Interviewer: The binder covers a surface of strands and adjoining loops on a DUF2283 domain-containing protein from Bacillota.

The target sequence is: MKFRYDPDADALYIRFNESSICETEEISQGVLLDIDEEGKLVGLEILNASKKLGKPPLTVEVELSKAATI

The starting antibody Fv is: VH: QVQLVQSGAEVKKPGSSVKVSCKASGGFEYRDAFHWVRQAPGQGLEWMGIIFVHNGRAYYNQRFKGRVTITADESTSTAYMELSSLRSEDTAVYYCARAKVTRGSYGELDVWGQGTLVTVSS VL: DIVMTQTPLSLSVTPGQPASISCRSSQSLLDSFGYTFLHWYLQKPGQSPQLLIYEASNRASGVPDRFSGSGSGTDFTLKISRVEAEDVGVYYCMQSFQIPLTFGQGTKLEIK

Predicted starting complex, target first:
């Protein structure tokens, strides 16, 4: 999974895998899905990212779900 | 299909300014960016700058920095390029071109206006 | 700035014969995602440029399949399998990898 932020375009691109992109669909204003021929997600494009996601710095936090209760 | 319609030819004196308009017949889309490219008589293509519709920010070829201003008016779906302190070497055809922002790129200029001849002579 | 160098600068072709135009960039146009920021344009006499090939090898809408693009990194080629009279004009490569966007010098294609 690769992330790229382009400060000129204020655009965030996330590539989930290396599959070929068949179609790009805008699901809401400035949020686009790149989809392969099987309909699987390949990438996510977010335009005007600083306004949609808040001000830099951007951080990624991965929280693992906790095991069932003892 | 989107069409880009530019303002008419202009004759200008050295030291003056020119402002060329570029209207998108289908309107602006959020992911649109508009580029300006010029071509002097018998010469190649020279990129001048870009404006992004979604945030209104413009970026310029440093060769023109300080003389060129690119703006966009969403209410009229029109982009503008203004070139100041005109010289005879600024005589050229000025094109606007649309690109769609994809994957954080500047795009591939898929639709072009008809061009605007600007002649600078004394 | 990325310098784009085209060869040849002029090409005279008999109708029905193939043509090939080379474009070389001063640095790689391939990004870390595998995308190539190289595009080809045709400017017919008296007209605005029109997009032919985007991202090195993809034909733009309405472009005949006799046009093809290839290459990666710094070396790119536009091929016309069978030149027709309507193909006359000046061909430009352009990079969109970084600002300022830059064009090749152009290749003028003429019919013999």

What does that surface offer?

Designer: It has a basic patch of Lys2, Arg4 and Arg15 around Tyr13, an acidic stretch with Asp6 and Asp8 beside Ala9, and a hydrophobic patch at Leu32 and Leu47. All structures and outcomes here are computed predictions, not laboratory measurements. Numbering is sequential along each chain; residues marked heavy or light are the binder's, and the rest are the target's.

Interviewer: How does the mutant with heavy R31T, V101I, G104A and S105A do?

Designer: It scores above the start and becomes the best design so far. Heavy Thr31 reaches Leu47 as well as Leu32, heavy Ala105 rests against Asp6, and heavy Ile101, Ala104 and Ala105 gain backbone hydrogen bonds to Tyr13. Together these seem to outweigh the loss of heavy Tyr30's hydrogen bonds and heavy Arg103's packing against Tyr13.

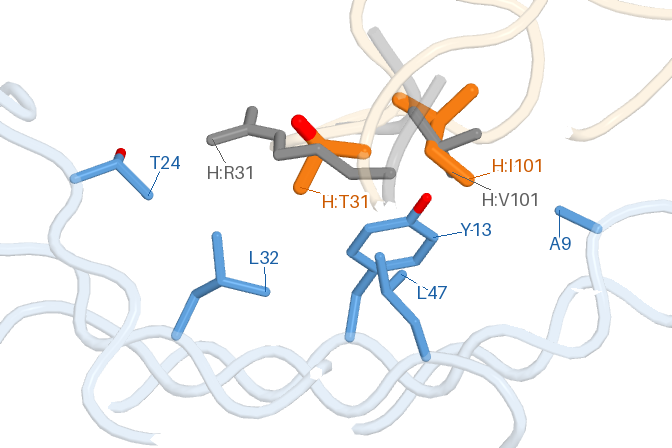
Heavy V101I and R31T, with old side chains gray, new ones orange, and target residues including Tyr13, Leu32 and Leu47 blue. Only one of the repeated predictions is pictured each time, with dashes for its possible hydrogen bonds; the text counts only contacts that most of the models share.

Interviewer: What about heavy Y30L with heavy R103Y?

Designer: That scores far below the best design so far. Heavy Tyr30 lies across Gln29, Gly30 and Leu47, while heavy Arg103 touches Ile21 and hydrogen-bonds to Glu45 through its backbone. The mutant cannot be placed reliably, so neither substitution can be singled out.

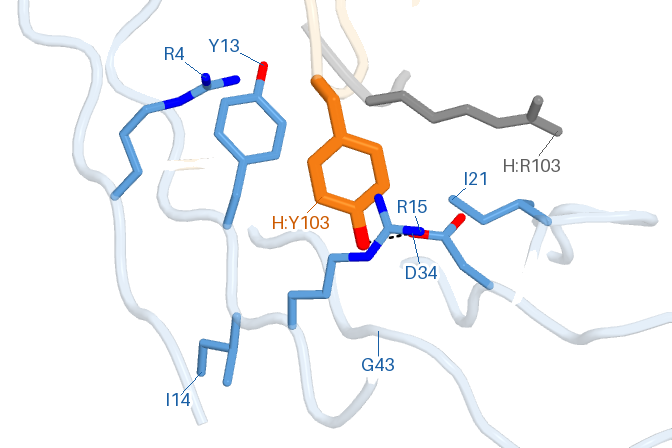
Heavy R103Y near target Arg4, Tyr13, Arg15 and Ile21.

Interviewer: And heavy T102V with heavy E108P?

Designer: This pair scores above the best design so far and is carried forward. Heavy Val102 only grazes Glu45, much as the threonine grazes its neighbours, and heavy position 108 has no lasting contact either way. Nearby, heavy Ala104 settles against Ala11 and heavy Arg103 moves from Ile21 to Tyr13, while two backbone bonds to Tyr13 go. The benefit may come from a reshaped loop.

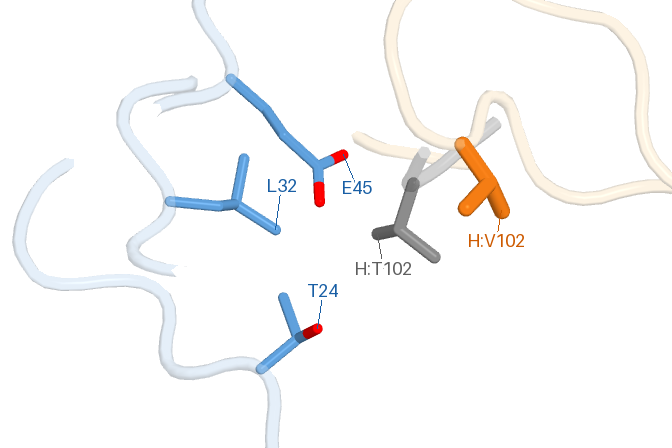
Heavy T102V beside target Thr24, Leu32 and Glu45.

Interviewer: What happens with heavy R103L and light F33R?

Designer: The mutant scores far below, with no dependable bound structure. Both original residues lean on Tyr13, and light Phe33 also covers Lys2, Arg4 and Arg15. An arginine among those positive charges may be repelled, though the leucine could also contribute.

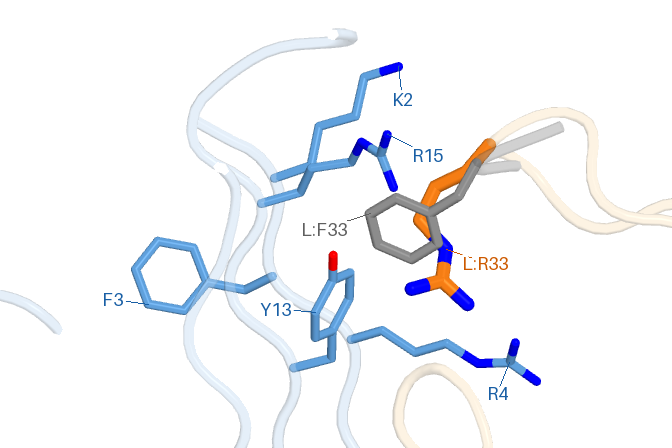
Light F33R among target Lys2, Arg4, Tyr13 and Arg15.

Interviewer: How about heavy T31Y and light Y35W?

Designer: They score below the best design so far. Heavy Tyr31 keeps Leu32 but misses Leu47, which threonine reaches. Light Trp35 meets Tyr13 but gives up the tyrosine's hydrogen bond to Arg15. Each larger side chain sacrifices an existing contact.

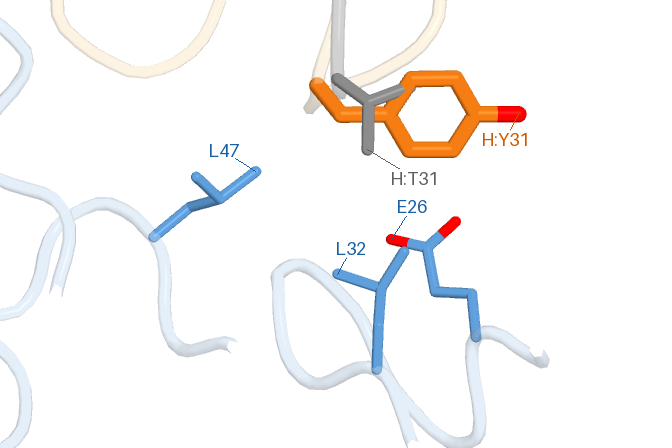
Heavy T31Y with target Glu26, Leu32 and Leu47.

Interviewer: What do heavy Y59F and light I99T do?

Designer: They score about level, so neither is kept. Without the hydroxyl, heavy Phe59 still touches Asp8 but cannot hydrogen-bond to its backbone. Light Thr99 loses the isoleucine's contact with Asp8, and heavy Tyr106 lets go of Asp6 and Ala9. The contacts don't explain why this costs so little.

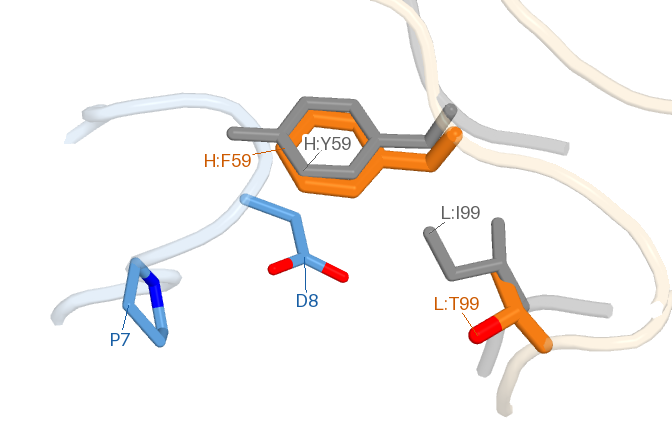
Heavy Y59F and light I99T beside target Pro7 and Asp8.

Interviewer: And heavy Y30Q with heavy F52K?

Designer: That mutant scores far below. It removes two rings: heavy Tyr30, which covers Gln29, Gly30 and Leu47 and hydrogen-bonds to Asn48, and heavy Phe52, which lies on Asp8 and Ala9. Flexible polar side chains may replace those flat surfaces poorly, but the mutant's placement is too uncertain to tell.

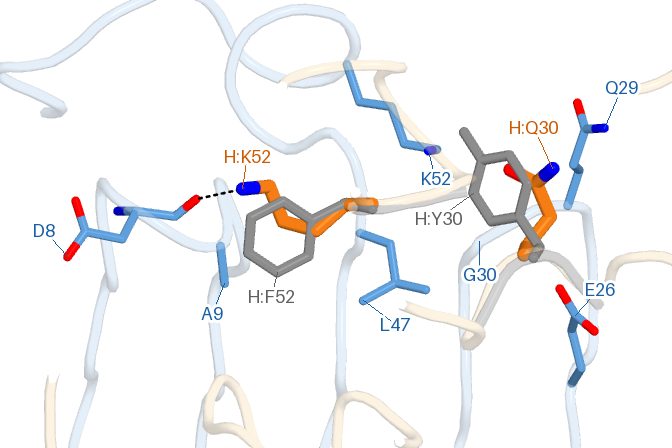
Heavy Y30Q and F52K with target Asp8, Ala9, Gln29, Gly30 and Leu47.

Interviewer: What about heavy F52D and N55S?

Designer: These also score far below, and no clear binding arrangement emerges. Heavy Asn55 only brushes Ala9, Asp10 and Asn48. Replacing heavy Phe52 with aspartate removes the ring and would put a negative charge near Asp8, a plausible but unproven cause.

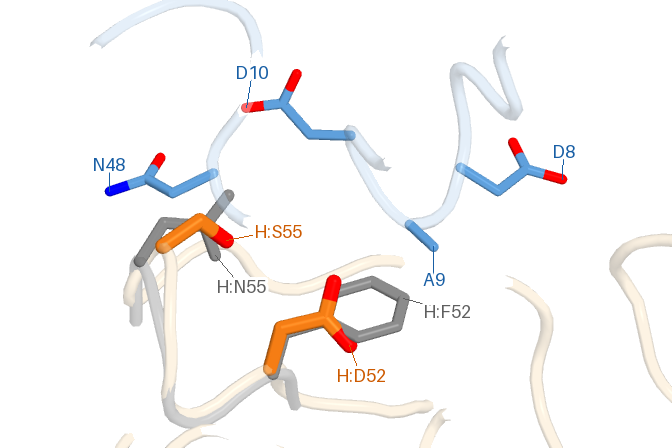
Heavy F52D and N55S near target Asp8, Ala9, Asp10 and Asn48.

Interviewer: How does heavy Y59K fare with light P100L?

Designer: It scores above the best design so far, and both substitutions stay. Heavy Lys59 still lies against Asp8, trading the tyrosine's bond to that backbone for a salt bridge. Light position 100 makes no steady contact before or after. Elsewhere, heavy Tyr30 loses its bond to Asn48 and heavy Arg103 approaches the like-charged Arg15. The charge pairing probably helps, though an indirect effect of the leucine is possible.

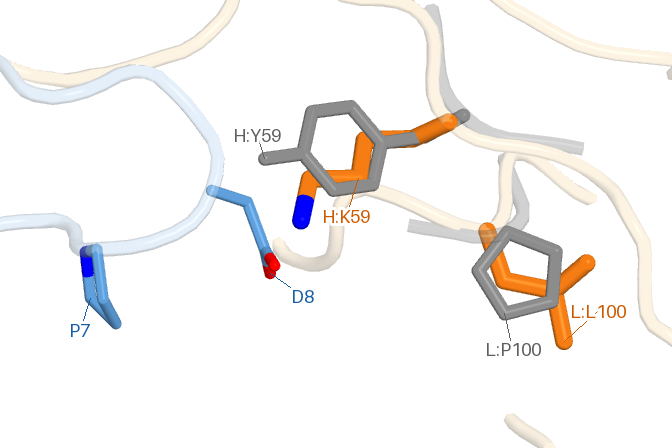
Heavy Y59K and light P100L with target Pro7 and Asp8.

Interviewer: What comes of heavy Y30R and light F33Y?

Designer: The pair scores below the best design so far. Light Tyr33 keeps the ring's contacts and adds a hydrogen bond to the Lys2 backbone. Heavy Arg30 gains a salt bridge to Glu26 but leaves Gly30 and Leu47, and heavy Thr31 and Ile101 lose Leu47 too. Uncovering that leucine may cost more than the polar contacts return.

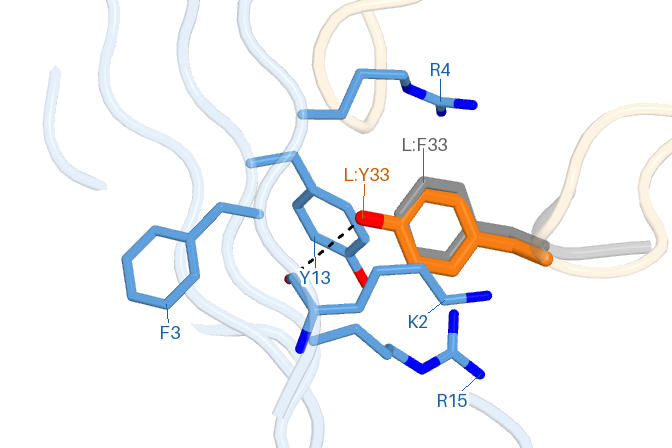
Light F33Y against target Lys2, Arg4, Tyr13 and Arg15.

Interviewer: And heavy F52N with light I99R?

Designer: This one scores below as well. Light Arg99 adds a salt bridge to Asp8, which isoleucine only touches, while heavy Asn52 swaps packing on Asp8 and Ala9 for a bond to the Asp8 backbone. Heavy Tyr106 also loses Asp6. Extra polar partners for Asp8 apparently don't compensate.

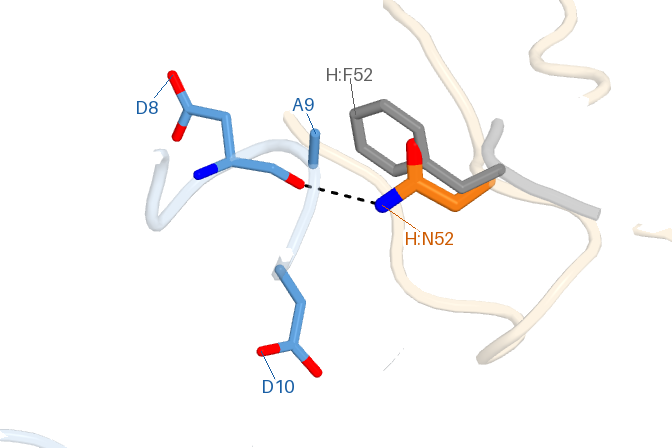
Heavy F52N beside target Asp8, Ala9 and Asp10.

Interviewer: What if heavy Y30Q is paired with heavy F52M?

Designer: The result scores below the best design so far. Heavy Met52 preserves the contacts with Asp8 and Ala9, and the drop is smaller than with lysine alongside the same glutamine, suggesting a nonpolar preference there. Heavy Gln30 retains only Gln29, and heavy Thr31 and Ile101 again slip off Leu47.

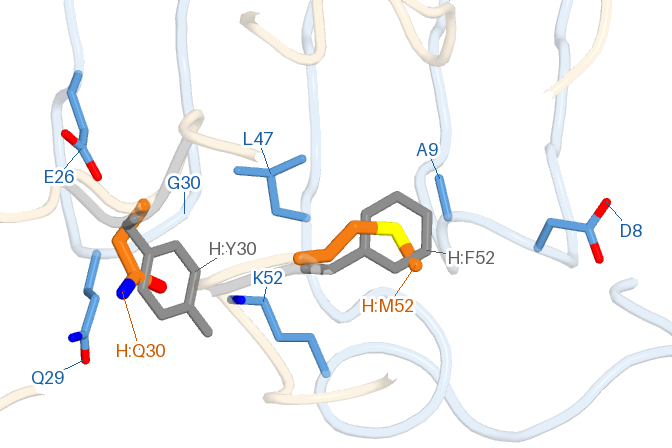
Heavy Y30Q and F52M with target Asp8, Ala9, Gln29 and Leu47.

Interviewer: How about heavy Y106H and light F33Y?

Designer: Together they score below. Heavy His106 keeps the hydrogen bond to Asp6 but lacks the tyrosine's packing against Asp6 and Ala9. Light Tyr33 again bonds to the Lys2 backbone. The smaller ring may be responsible, but both mutants carrying light F33Y fall short, so it could share the blame.

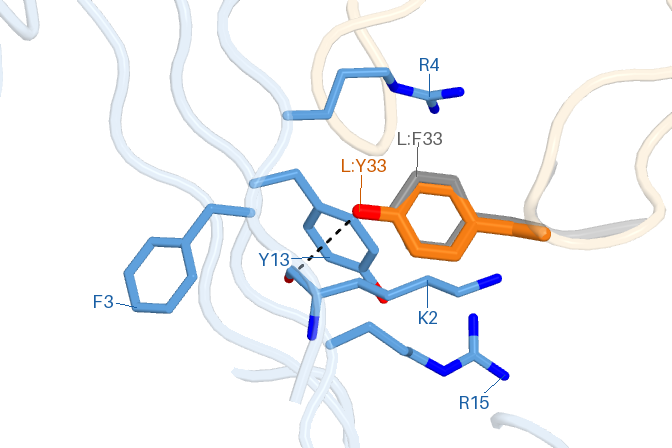
Light F33Y near target Lys2, Phe3, Arg4, Tyr13 and Arg15.

Interviewer: What about heavy H54M and light F33D?

Designer: They score far below. Heavy Met54 still touches Leu47 and Asn48 but loses the histidine's bonds to the Ala9 and Asn48 backbones. Light Asp33 forms salt bridges with Lys2 and Arg4 in place of broad aromatic packing. Light Tyr35 also loses Arg15, and heavy Tyr30 leaves Gly30 and Leu47. Matching charges seems insufficient against these losses.

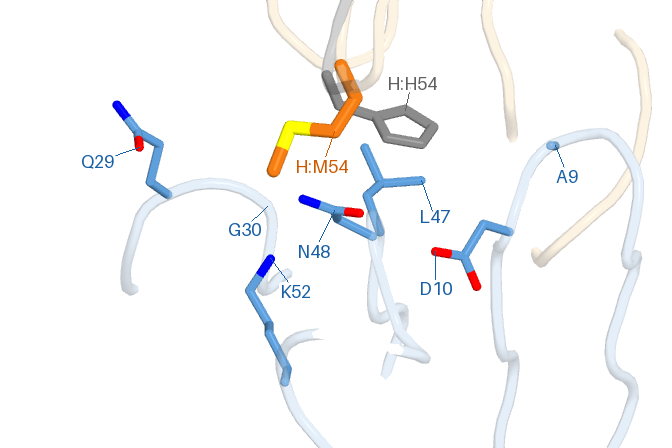
Heavy H54M among target Ala9, Leu47 and Asn48.

Interviewer: And heavy Y106K with light D31Y?

Designer: That combination scores far below the best design so far. Heavy Lys106 forms salt bridges with Asp6 and Asp8 but gives up the ring's packing, and heavy Lys59 no longer packs against Asp8. Light Tyr31 touches and hydrogen-bonds to Arg4, without the aspartate's salt bridge. Either exchange could be costly.

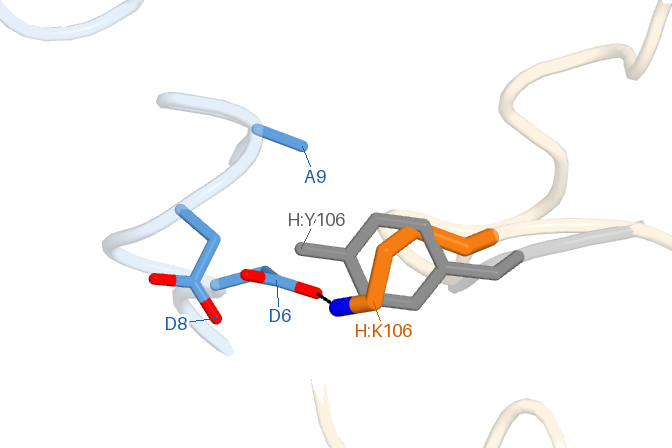
Heavy Y106K beside target Asp6, Asp8 and Ala9.

Interviewer: What happens with heavy A104G and A105S, which restore the starting residues?

Designer: The mutant scores far below. Heavy Ala104 nestles against Ala11, Leu12 and Tyr13, whereas glycine only skims Arg4, Asp6 and Glu45. Heavy position 105 has little contact either way. Heavy Ile101 also loses Leu47, and heavy Tyr106 loses Ala9. The alanine pair matters, perhaps by filling a small space and steadying the loop.

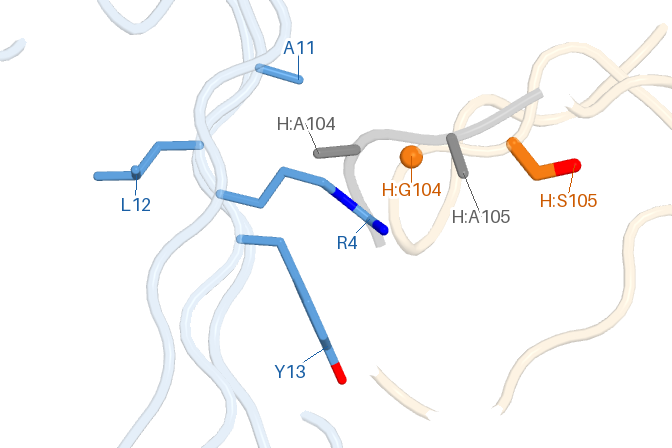
Heavy A104G and A105S with target Arg4, Ala11, Leu12 and Tyr13.

Interviewer: How do heavy H54Y, I101L, A104M and Y106F do together?

Designer: They score far below the best design so far. Heavy Met104 leaves Ala11 and Leu12 for a site spanning Tyr13, Ile14, Arg15, Ile21 and Glu45, while heavy Arg103 loses Arg4 and Tyr13. Methionine may be too large for the alanine's niche. Heavy Leu101 keeps Leu47, but heavy Tyr54 and Phe106 lack the bonds to Asn48 and Asp6, respectively, so the cause is unresolved.

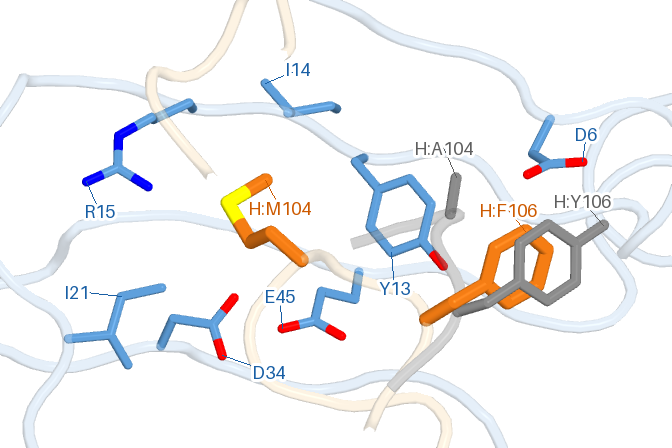
Heavy A104M and Y106F, with the old binder laid onto the new pose, near target Asp6, Tyr13, Arg15, Ile21 and Glu45.

Interviewer: Which design is best overall?

Designer: The one carrying heavy R31T, Y59K, V101I, T102V, G104A, S105A and E108P, plus light P100L. It scores far above the start, and its interface is predicted with confidence.

Its sequence is: VH: QVQLVQSGAEVKKPGSSVKVSCKASGGFEYTDAFHWVRQAPGQGLEWMGIIFVHNGRAKYNQRFKGRVTITADESTSTAYMELSSLRSEDTAVYYCARAKIVRAAYGPLDVWGQGTLVTVSS VL: DIVMTQTPLSLSVTPGQPASISCRSSQSLLDSFGYTFLHWYLQKPGQSPQLLIYEASNRASGVPDRFSGSGSGTDFTLKISRVEAEDVGVYYCMQSFQILLTFGQGTKLEIK

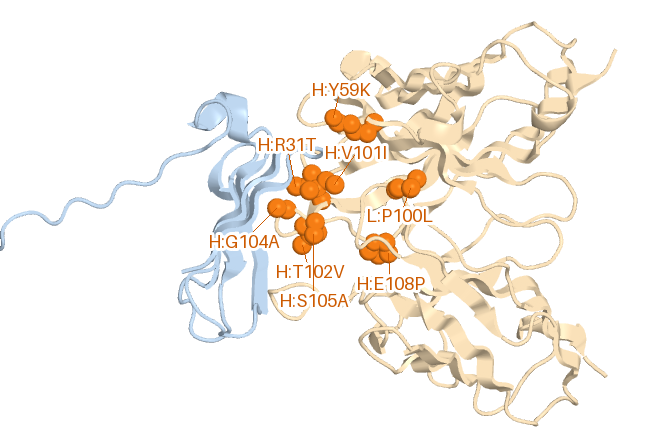
The final complex, with the target pale blue, the binder pale orange and side chains that differ from the start as orange spheres.

Interviewer: What does this target want from a binder?

Designer: Since the substitutions come in groups, individual preferences are inferred. The predictions favor covering Leu47 with aromatic heavy Tyr30, compact heavy Thr31 and hydrophobic heavy Ile101, while heavy His54 bonds to the nearby backbone. At the acidic stretch they favor rings at heavy Phe52 and Tyr106, with a positive charge at heavy Lys59. Small alanines suit heavy positions 104 and 105. At the basic patch, they favor light Phe33 for packing, light Asp31 for a salt bridge, and light Tyr35 and the heavy Arg103 backbone for hydrogen bonds.

They disfavor glycine or a bulky residue at heavy position 104, and like charges at heavy position 52 or light position 33. Above all, they disfavor trading the rings at heavy positions 30, 52 and 106 or light position 33 for polar or charged side chains, even when a new salt bridge forms.